Q: What chemical problem does this site on the cupin domain-containing protein from Chromobacterium pose?

A: The site is mostly beta strand, with hydrophobic side chains and cysteines lying among acidic residues. A binder has to cover the greasy parts while leaving polar groups, including the backbone, with a partner or access to water. All structures and outcomes here are computed predictions, and none comes from an experiment.

Q: The target sequence is: MGRQRLPPGHAGCPFHSHALADELFYSLSCRGVFRYGDQVCEVGPGDCLCCPAGTGVAHQLANPFDEDLVYLGAGANHPHEVCLHPDSGKTLVRSLHRVGYLHEAPHMDGEPERPKIFELLK

The starting 70-residue minibinder is: LKKKPYIAKIEEFRNEKGKIVKYIARLYDEKGKQVLELIEEDEEGDLEPAKEFFEALGKNSKKERAILLQ

Co-folded model of the target and the binder:
Amino acid sequence: MGRQRLPPGHAGCPFHSHALADELFYSLSCRGVFRYGDQVCEVGPGDCLCCPAGTGVAHQLANPFDEDLVYLGAGANHPHEVCLHPDSGKTLVRSLHRVGYLHEAPHMDGEPERPKIFELLK
Amino acid sequence: LKKKPYIAKIEEFRNEKGKIVKYIARLYDEKGKQVLELIEEDEEGDLEPAKEFFEALGKNSKKERAILLQ
Repeated sequence: MGRQRLPPGHAGCPFHSHALADELFYSLSCRGVFRYGDQVCEVGPGDCLCCPAGTGVAHQLANPFDEDLVYLGAGANHPHEVCLHPDSGKTLVRSLHRVGYLHEAPHMDGEPERPKIFELLK
Repeated sequence: LKKKPYIAKIEEFRNEKGKIVKYIARLYDEKGKQVLELIEEDEEGDLEPAKEFFEALGKNSKKERAILLQ
């Protein structure tokens, strides 16, 4: 859990969804905007923003206004979390500490016809 | 997106020294379906900073202050 502050013109984490962690944002002060999928709404003090895991629907907070947006963010830290970033197409894999573009391929595509383990026999 | 009421059920767990070591918050929509579960733990009892959040979450239960995403 953490307290966050977005100055005017700033956005939180890039637009993303979690595979495993539910996230909740609780607005403490002033004003902000909340994007969920293709929808946007204004948020203010006392608003509770529910972002369930596993839906594939991404979210982001931002502050287009002229005062700081202060909020609390809560969610589990899953060591094997996967985050999808629809605006960029990037995938984050927490356990690998990697962010990149995931290209779909059949499991055996590009794998050697003769497994390399047999080439390592002496 | 519409602001809808939520029902929050908050559980607070304390150790033998009276320090808060765990919170469980479950949020339910107006139809009684659980929409979110939060678990915060610190076996050393350093969850007093989180207390304000969970108390505010419970106080706003049944108020039209949540954006429940369906």

What does the binder edit L36S do?

A: Leu36, on the binder's third strand, lies against target Asp22, Leu24 and Cys50. The edit is predicted to be tolerated, with no clear gain, so the parent sequence, meaning the best design so far, stays. Serine only grazes those residues, but binder Leu27, Glu52 and Asn60 gain contacts with target Leu24, Leu72 and Tyr26 respectively, which may compensate.

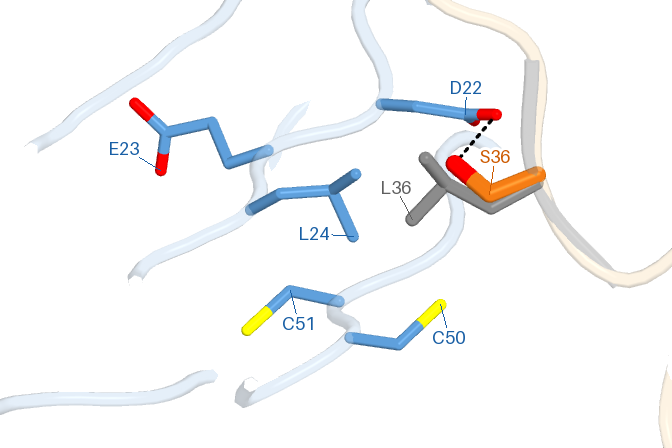
L36S beside target Asp22, Leu24 and Cys50, with the old side chain gray, the new one orange and target residues blue. Each close-up shows one of several predicted models, with close polar atoms joined by dashes; the text counts only contacts that most of the models share.

Q: What about K3E/R65V?

A: Both are loop positions. Lys3 forms a salt bridge with target Asp47, while Arg65 touches target Gly46 and hydrogen-bonds to the backbones of Pro45 and Cys48. This design scores below the parent sequence. Its placement is too uncertain to assign contacts, though trading two positive charges for a negative one near Asp47 is plausibly unfavorable.

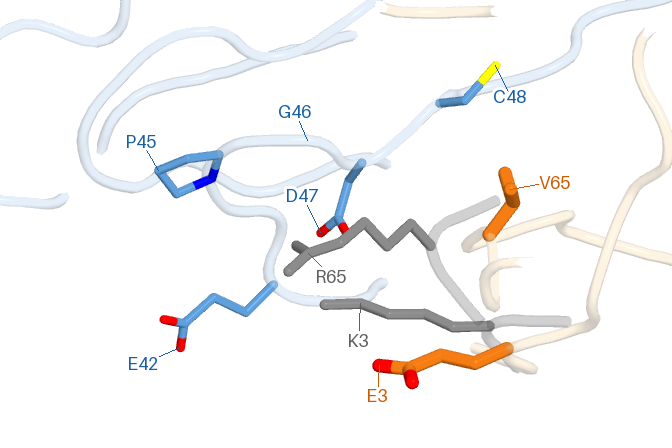
K3E/R65V overlaid on the parent pose, near target Pro45, Asp47 and Cys48.

Q: And F53I/I67E?

A: Phe53, on the binder's helix, contacts target Met1, Leu24, Tyr26, Leu72 and Ala74. Binder loop residue Ile67 meets target Cys41 and Leu49 and pairs its backbone with Cys48 and Cys50. The combination is predicted to be severely damaging, and no reliable pose emerges. A carboxylate in hydrophobic surroundings could be costly, but the two effects cannot be separated.

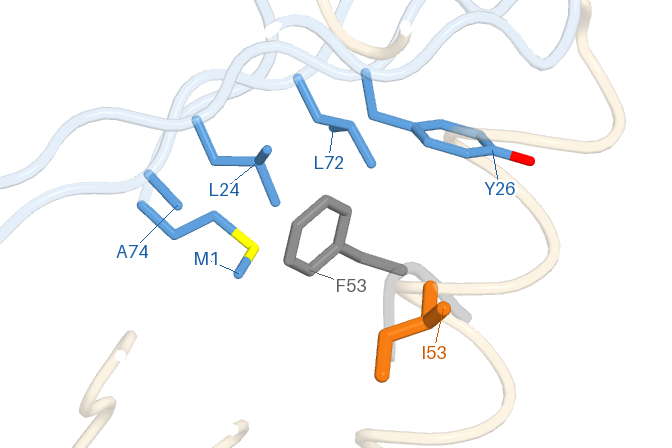
F53I overlaid on the parent pose, among target Met1, Leu24, Tyr26 and Leu72.

Q: How does F53L fare alone?

A: It replaces the same ring on that hydrophobic patch. The modelled interaction gets stronger, and this becomes the parent sequence. Leucine keeps all the ring's partners except Ala74. Binder Pro49 takes over from Phe54 against target Met1, and binder Glu52 reaches target Leu72, suggesting that a smaller side chain lets the helix settle differently.

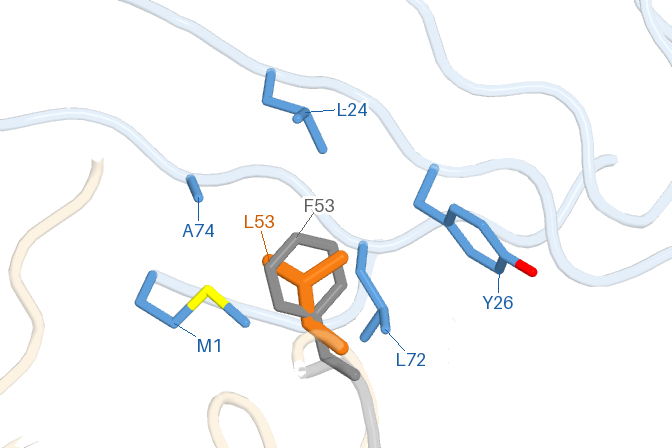
F53L with target Met1, Leu24, Tyr26, Leu72 and Ala74.

Q: What happens with V35M/L57Y?

A: Val35, on the third strand, brushes target Pro52, and helical Leu57 rests on target Leu24 and Tyr26. The design scores far below the parent sequence. Met35 reaches target Cys50, but Tyr57 hardly meets Tyr26. Backbone hydrogen bonds from binder Glu37 to target Asp22 and from binder Ile67 to target Cys50 disappear, so the added bulk may disturb the wider fit.

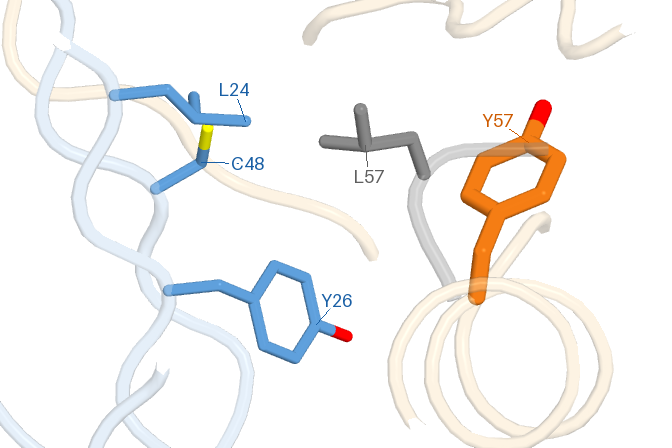
L57Y near target Leu24, Tyr26 and Cys48.

Q: And V35A/L57F at the same positions?

A: Again the valine starts near target Pro52 and the leucine against Leu24 and Tyr26. The modelled interaction gets weaker. Ala35 has no lasting contact, while Phe57 keeps leucine's partners and adds target Cys48. The bond to target Asp22 is lost again, perhaps because either aromatic ring at 57 displaces the binder.

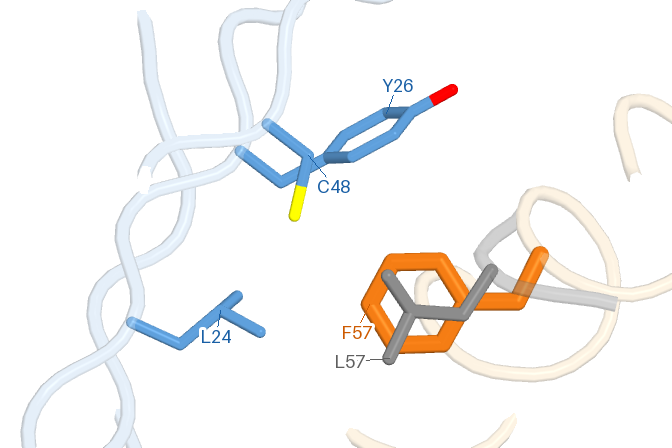
L57F near target Leu24, Tyr26 and Cys48.

Q: What does V35A/L69P do?

A: Besides that lightly engaged valine, it replaces loop residue Leu69, which contacts target Phe34, Tyr36, Cys50 and Cys51 and shares a backbone hydrogen bond with Cys50. The pair is predicted to be advantageous, and both edits carry forward. Ala35 only skims target Pro52. Pro69 sits against Tyr36, Cys50 and Pro52, without the backbone bond. Proline may repay that loss by stiffening the tail, though its contribution is not isolated.

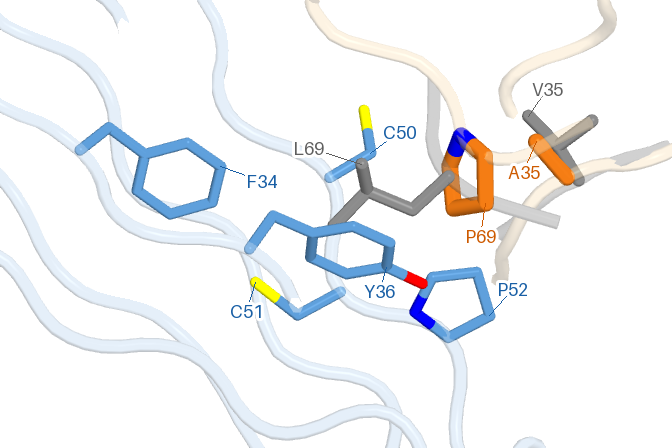
V35A/L69P with target Tyr36, Cys50 and Pro52.

Q: How about L1V/K3Y?

A: Leu1, at the binder's N-terminus, covers target Tyr36, Gln39, Val40 and Cys41, and Lys3 pairs with target Asp47. This design scores below the parent sequence. Valine retains only Gln39 and Cys41. Tyrosine hydrogen-bonds to Asp47 and the backbone of target Glu42, but cannot form a salt bridge. Reduced coverage, lost charge or both may be responsible.

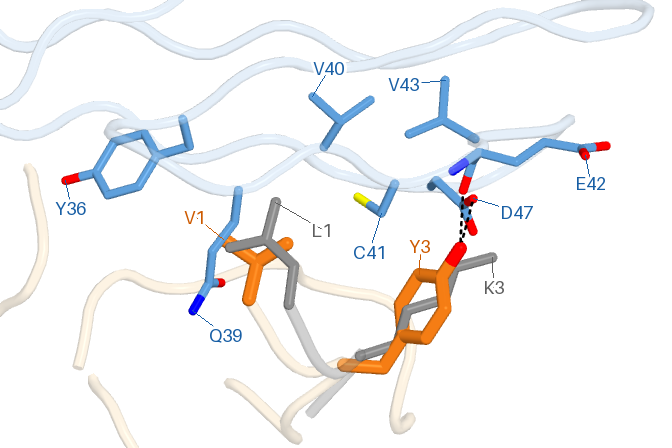
L1V/K3Y beside target Gln39, Cys41, Glu42 and Asp47.

Q: What follows from A66V?

A: Ala66, in the binder's C-terminal loop, makes only glancing contact with target Cys48. Valine is predicted to be damaging, although it meets Cys48 more fully. Binder Leu57 loses target Tyr26, and binder Leu1 shifts from target Val40 to Phe34, hinting that extra bulk here nudges other parts out of place.

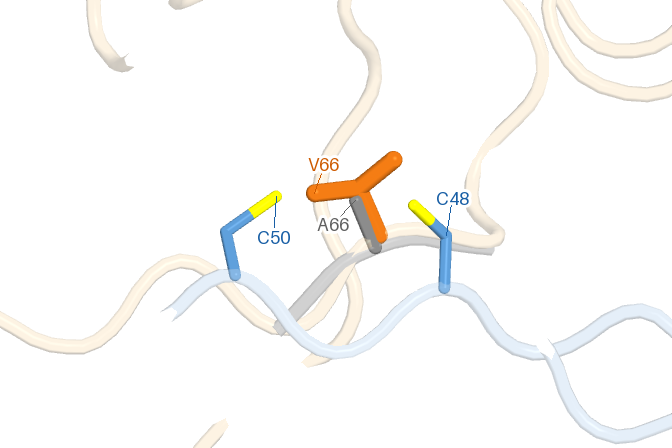
A66V next to target Cys48 and Cys50.

Q: And A35I/E37T?

A: On the third strand, Ala35 scarcely reaches target Pro52, and Glu37 bonds to target Asp22 through its backbone. The design scores above the parent sequence and replaces it. Ile35 now contacts target Cys50 and Thr37 keeps the backbone bond, although binder Pro69 loses Cys50 and binder Leu57 loses target Tyr26. Both new residues are beta-branched, which suits strands, so either could help by steadying this one.

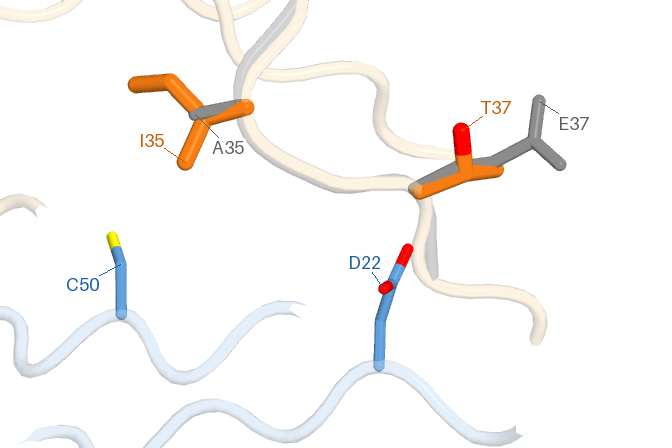
A35I/E37T with target Asp22 and Cys50.

Q: What does I35M change?

A: It removes the isoleucine lying against target Cys50. The modelled interaction gets weaker. Methionine merely brushes target Pro52, suggesting that isoleucine's compact, branched shape holds the Cys50 contact better in this background.

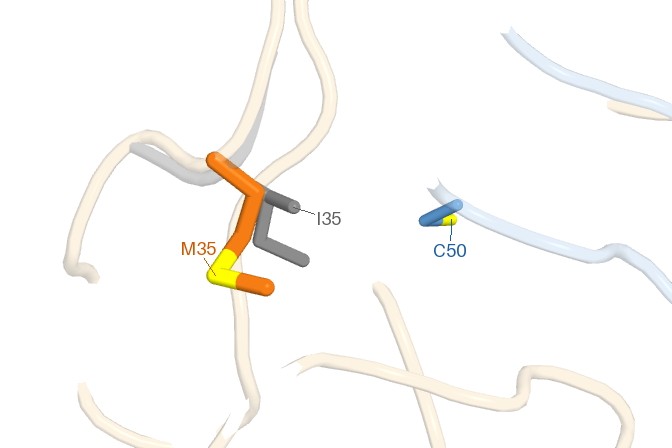
I35M beside target Cys50.

Q: How does L38M/R65I compare?

A: Leu38, on the third strand, contacts target Leu24 and Ala74. Arg65 has its earlier contacts and, in this parent sequence, a salt bridge to target Asp47. The result scores far below the parent sequence. Met38 spreads further, adding target Asp22, Glu23 and Gly75, while Ile65 loses the salt bridge and hydrogen bonds. Those polar losses are a likely cause, but methionine may share the blame.

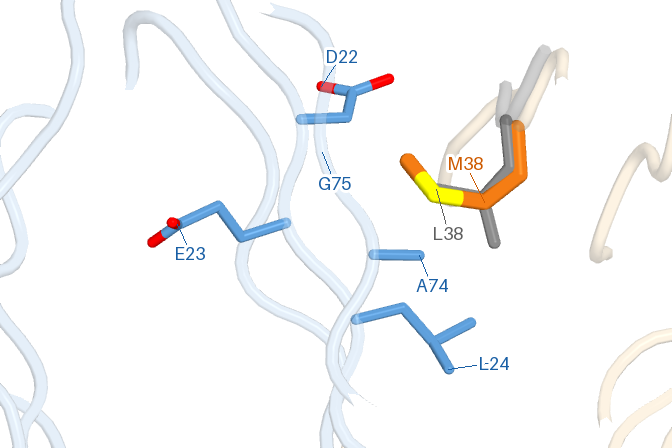
L38M among target Asp22, Glu23, Leu24, Ala74 and Gly75.

Q: What about L53I?

A: Leu53 currently touches target Met1, Tyr26 and Leu72. Its isomer is predicted to be damaging. Isoleucine keeps these partners and adds target Leu24, but binder Pro49 loses Met1. Branching close to the backbone is less comfortable in a helix, which may explain the preference for leucine.

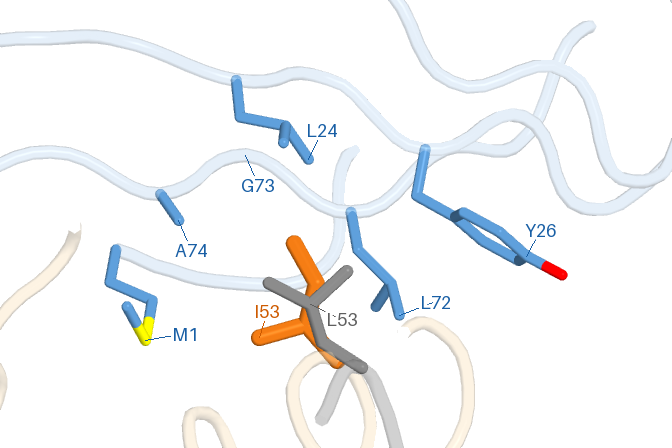
L53I with target Met1, Leu24, Tyr26 and Leu72.

Q: And L27M?

A: Leu27, on the binder's second strand, lies at the fringe of target Leu24, Cys48 and Cys50. The design scores about level with the parent sequence, and the edit is not kept. Methionine engages Leu24 while binder Ile35 loses Cys50, possibly an even trade.

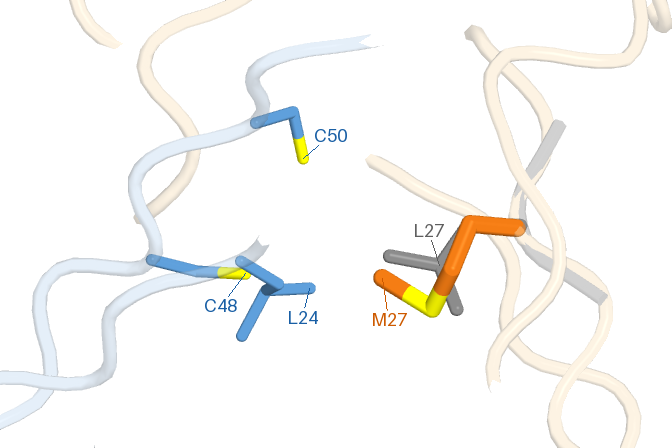
L27M near target Leu24, Cys48 and Cys50.

Q: What happens with L36Q?

A: Leu36 still rests against target Asp22, Leu24 and Cys50. With glutamine, the modelled interaction gets weaker. It hydrogen-bonds to the backbone of target Glu23 but leaves Leu24, and binder Ile35 and Leu38 lose target Cys50 and Ala74 respectively. Since serine is tolerated in the starting design, the cost may lie in accommodating a longer polar group more than in losing leucine.

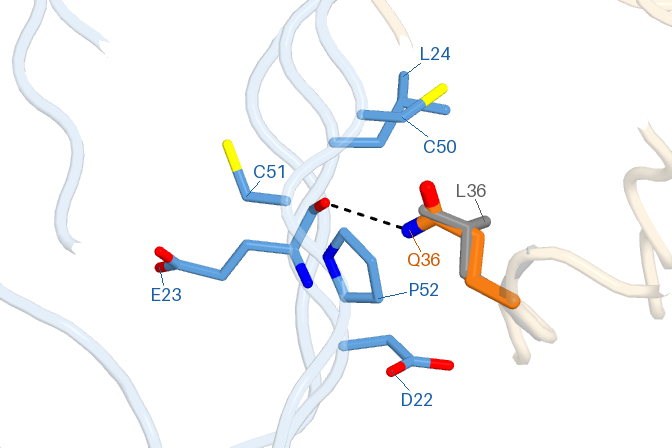
L36Q beside target Asp22, Glu23, Leu24 and Cys50.

Q: How does N60W fare?

A: Asn60, on the helix, hydrogen-bonds to target Tyr26. Tryptophan is predicted to be strongly damaging. It also hydrogen-bonds to Tyr26 and leans against it, so the contacts do not explain the drop.

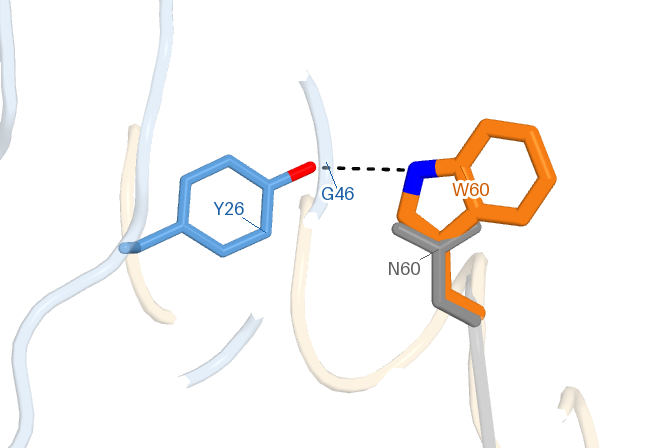
N60W with target Tyr26 and Gly46.

Q: Which design is best overall?

A: The one carrying V35I/E37T/F53L/L69P relative to the start. It scores far above the starting design, and its interface is predicted with confidence.

Its sequence is: LKKKPYIAKIEEFRNEKGKIVKYIARLYDEKGKQILTLIEEDEEGDLEPAKELFEALGKNSKKERAILPQ

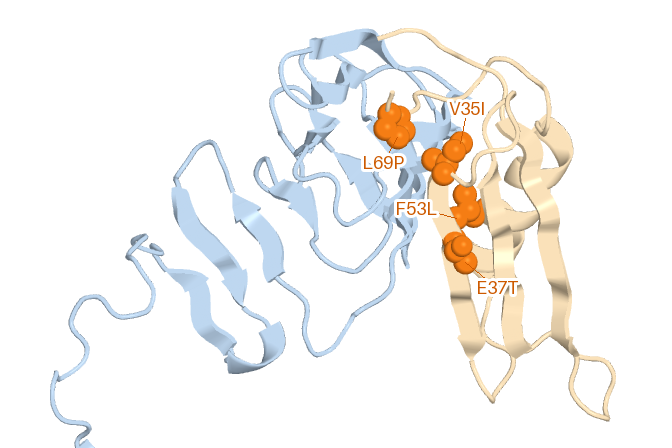
The final complex, with the target pale blue, the binder pale orange and side chains that differ from the start as orange spheres.

Q: So what does this target want from a binder?

A: The predictions favor medium-sized aliphatic side chains over the target's Met1, Leu24, Tyr26, Leu72 and Ala74, supplied by binder Leu38, Leu53 and Leu57. Single edits support leucine over phenylalanine or isoleucine at 53, and isoleucine over methionine at 35, against target Cys50. Binder Leu1 and Pro69 cover target Tyr36, though the evidence for each comes from paired edits.

The favored designs also keep backbone hydrogen bonds, from binder position 37 to target Asp22 and from binder Arg65 and Ile67 to the target strand bearing Cys48 and Cys50. Binder Lys3 and Arg65 offer positive charge to target Asp47, and binder Asn60 gives target Tyr26 a small polar partner.

The predictions disfavor valine at binder position 66, glutamine at 36 and tryptophan at 60. With less certainty, they argue against aromatic rings at 57, an acid at 67 and removing the positive charges. Extra contacts alone are a poor guide, since several designs gain them and still score below the parent sequence.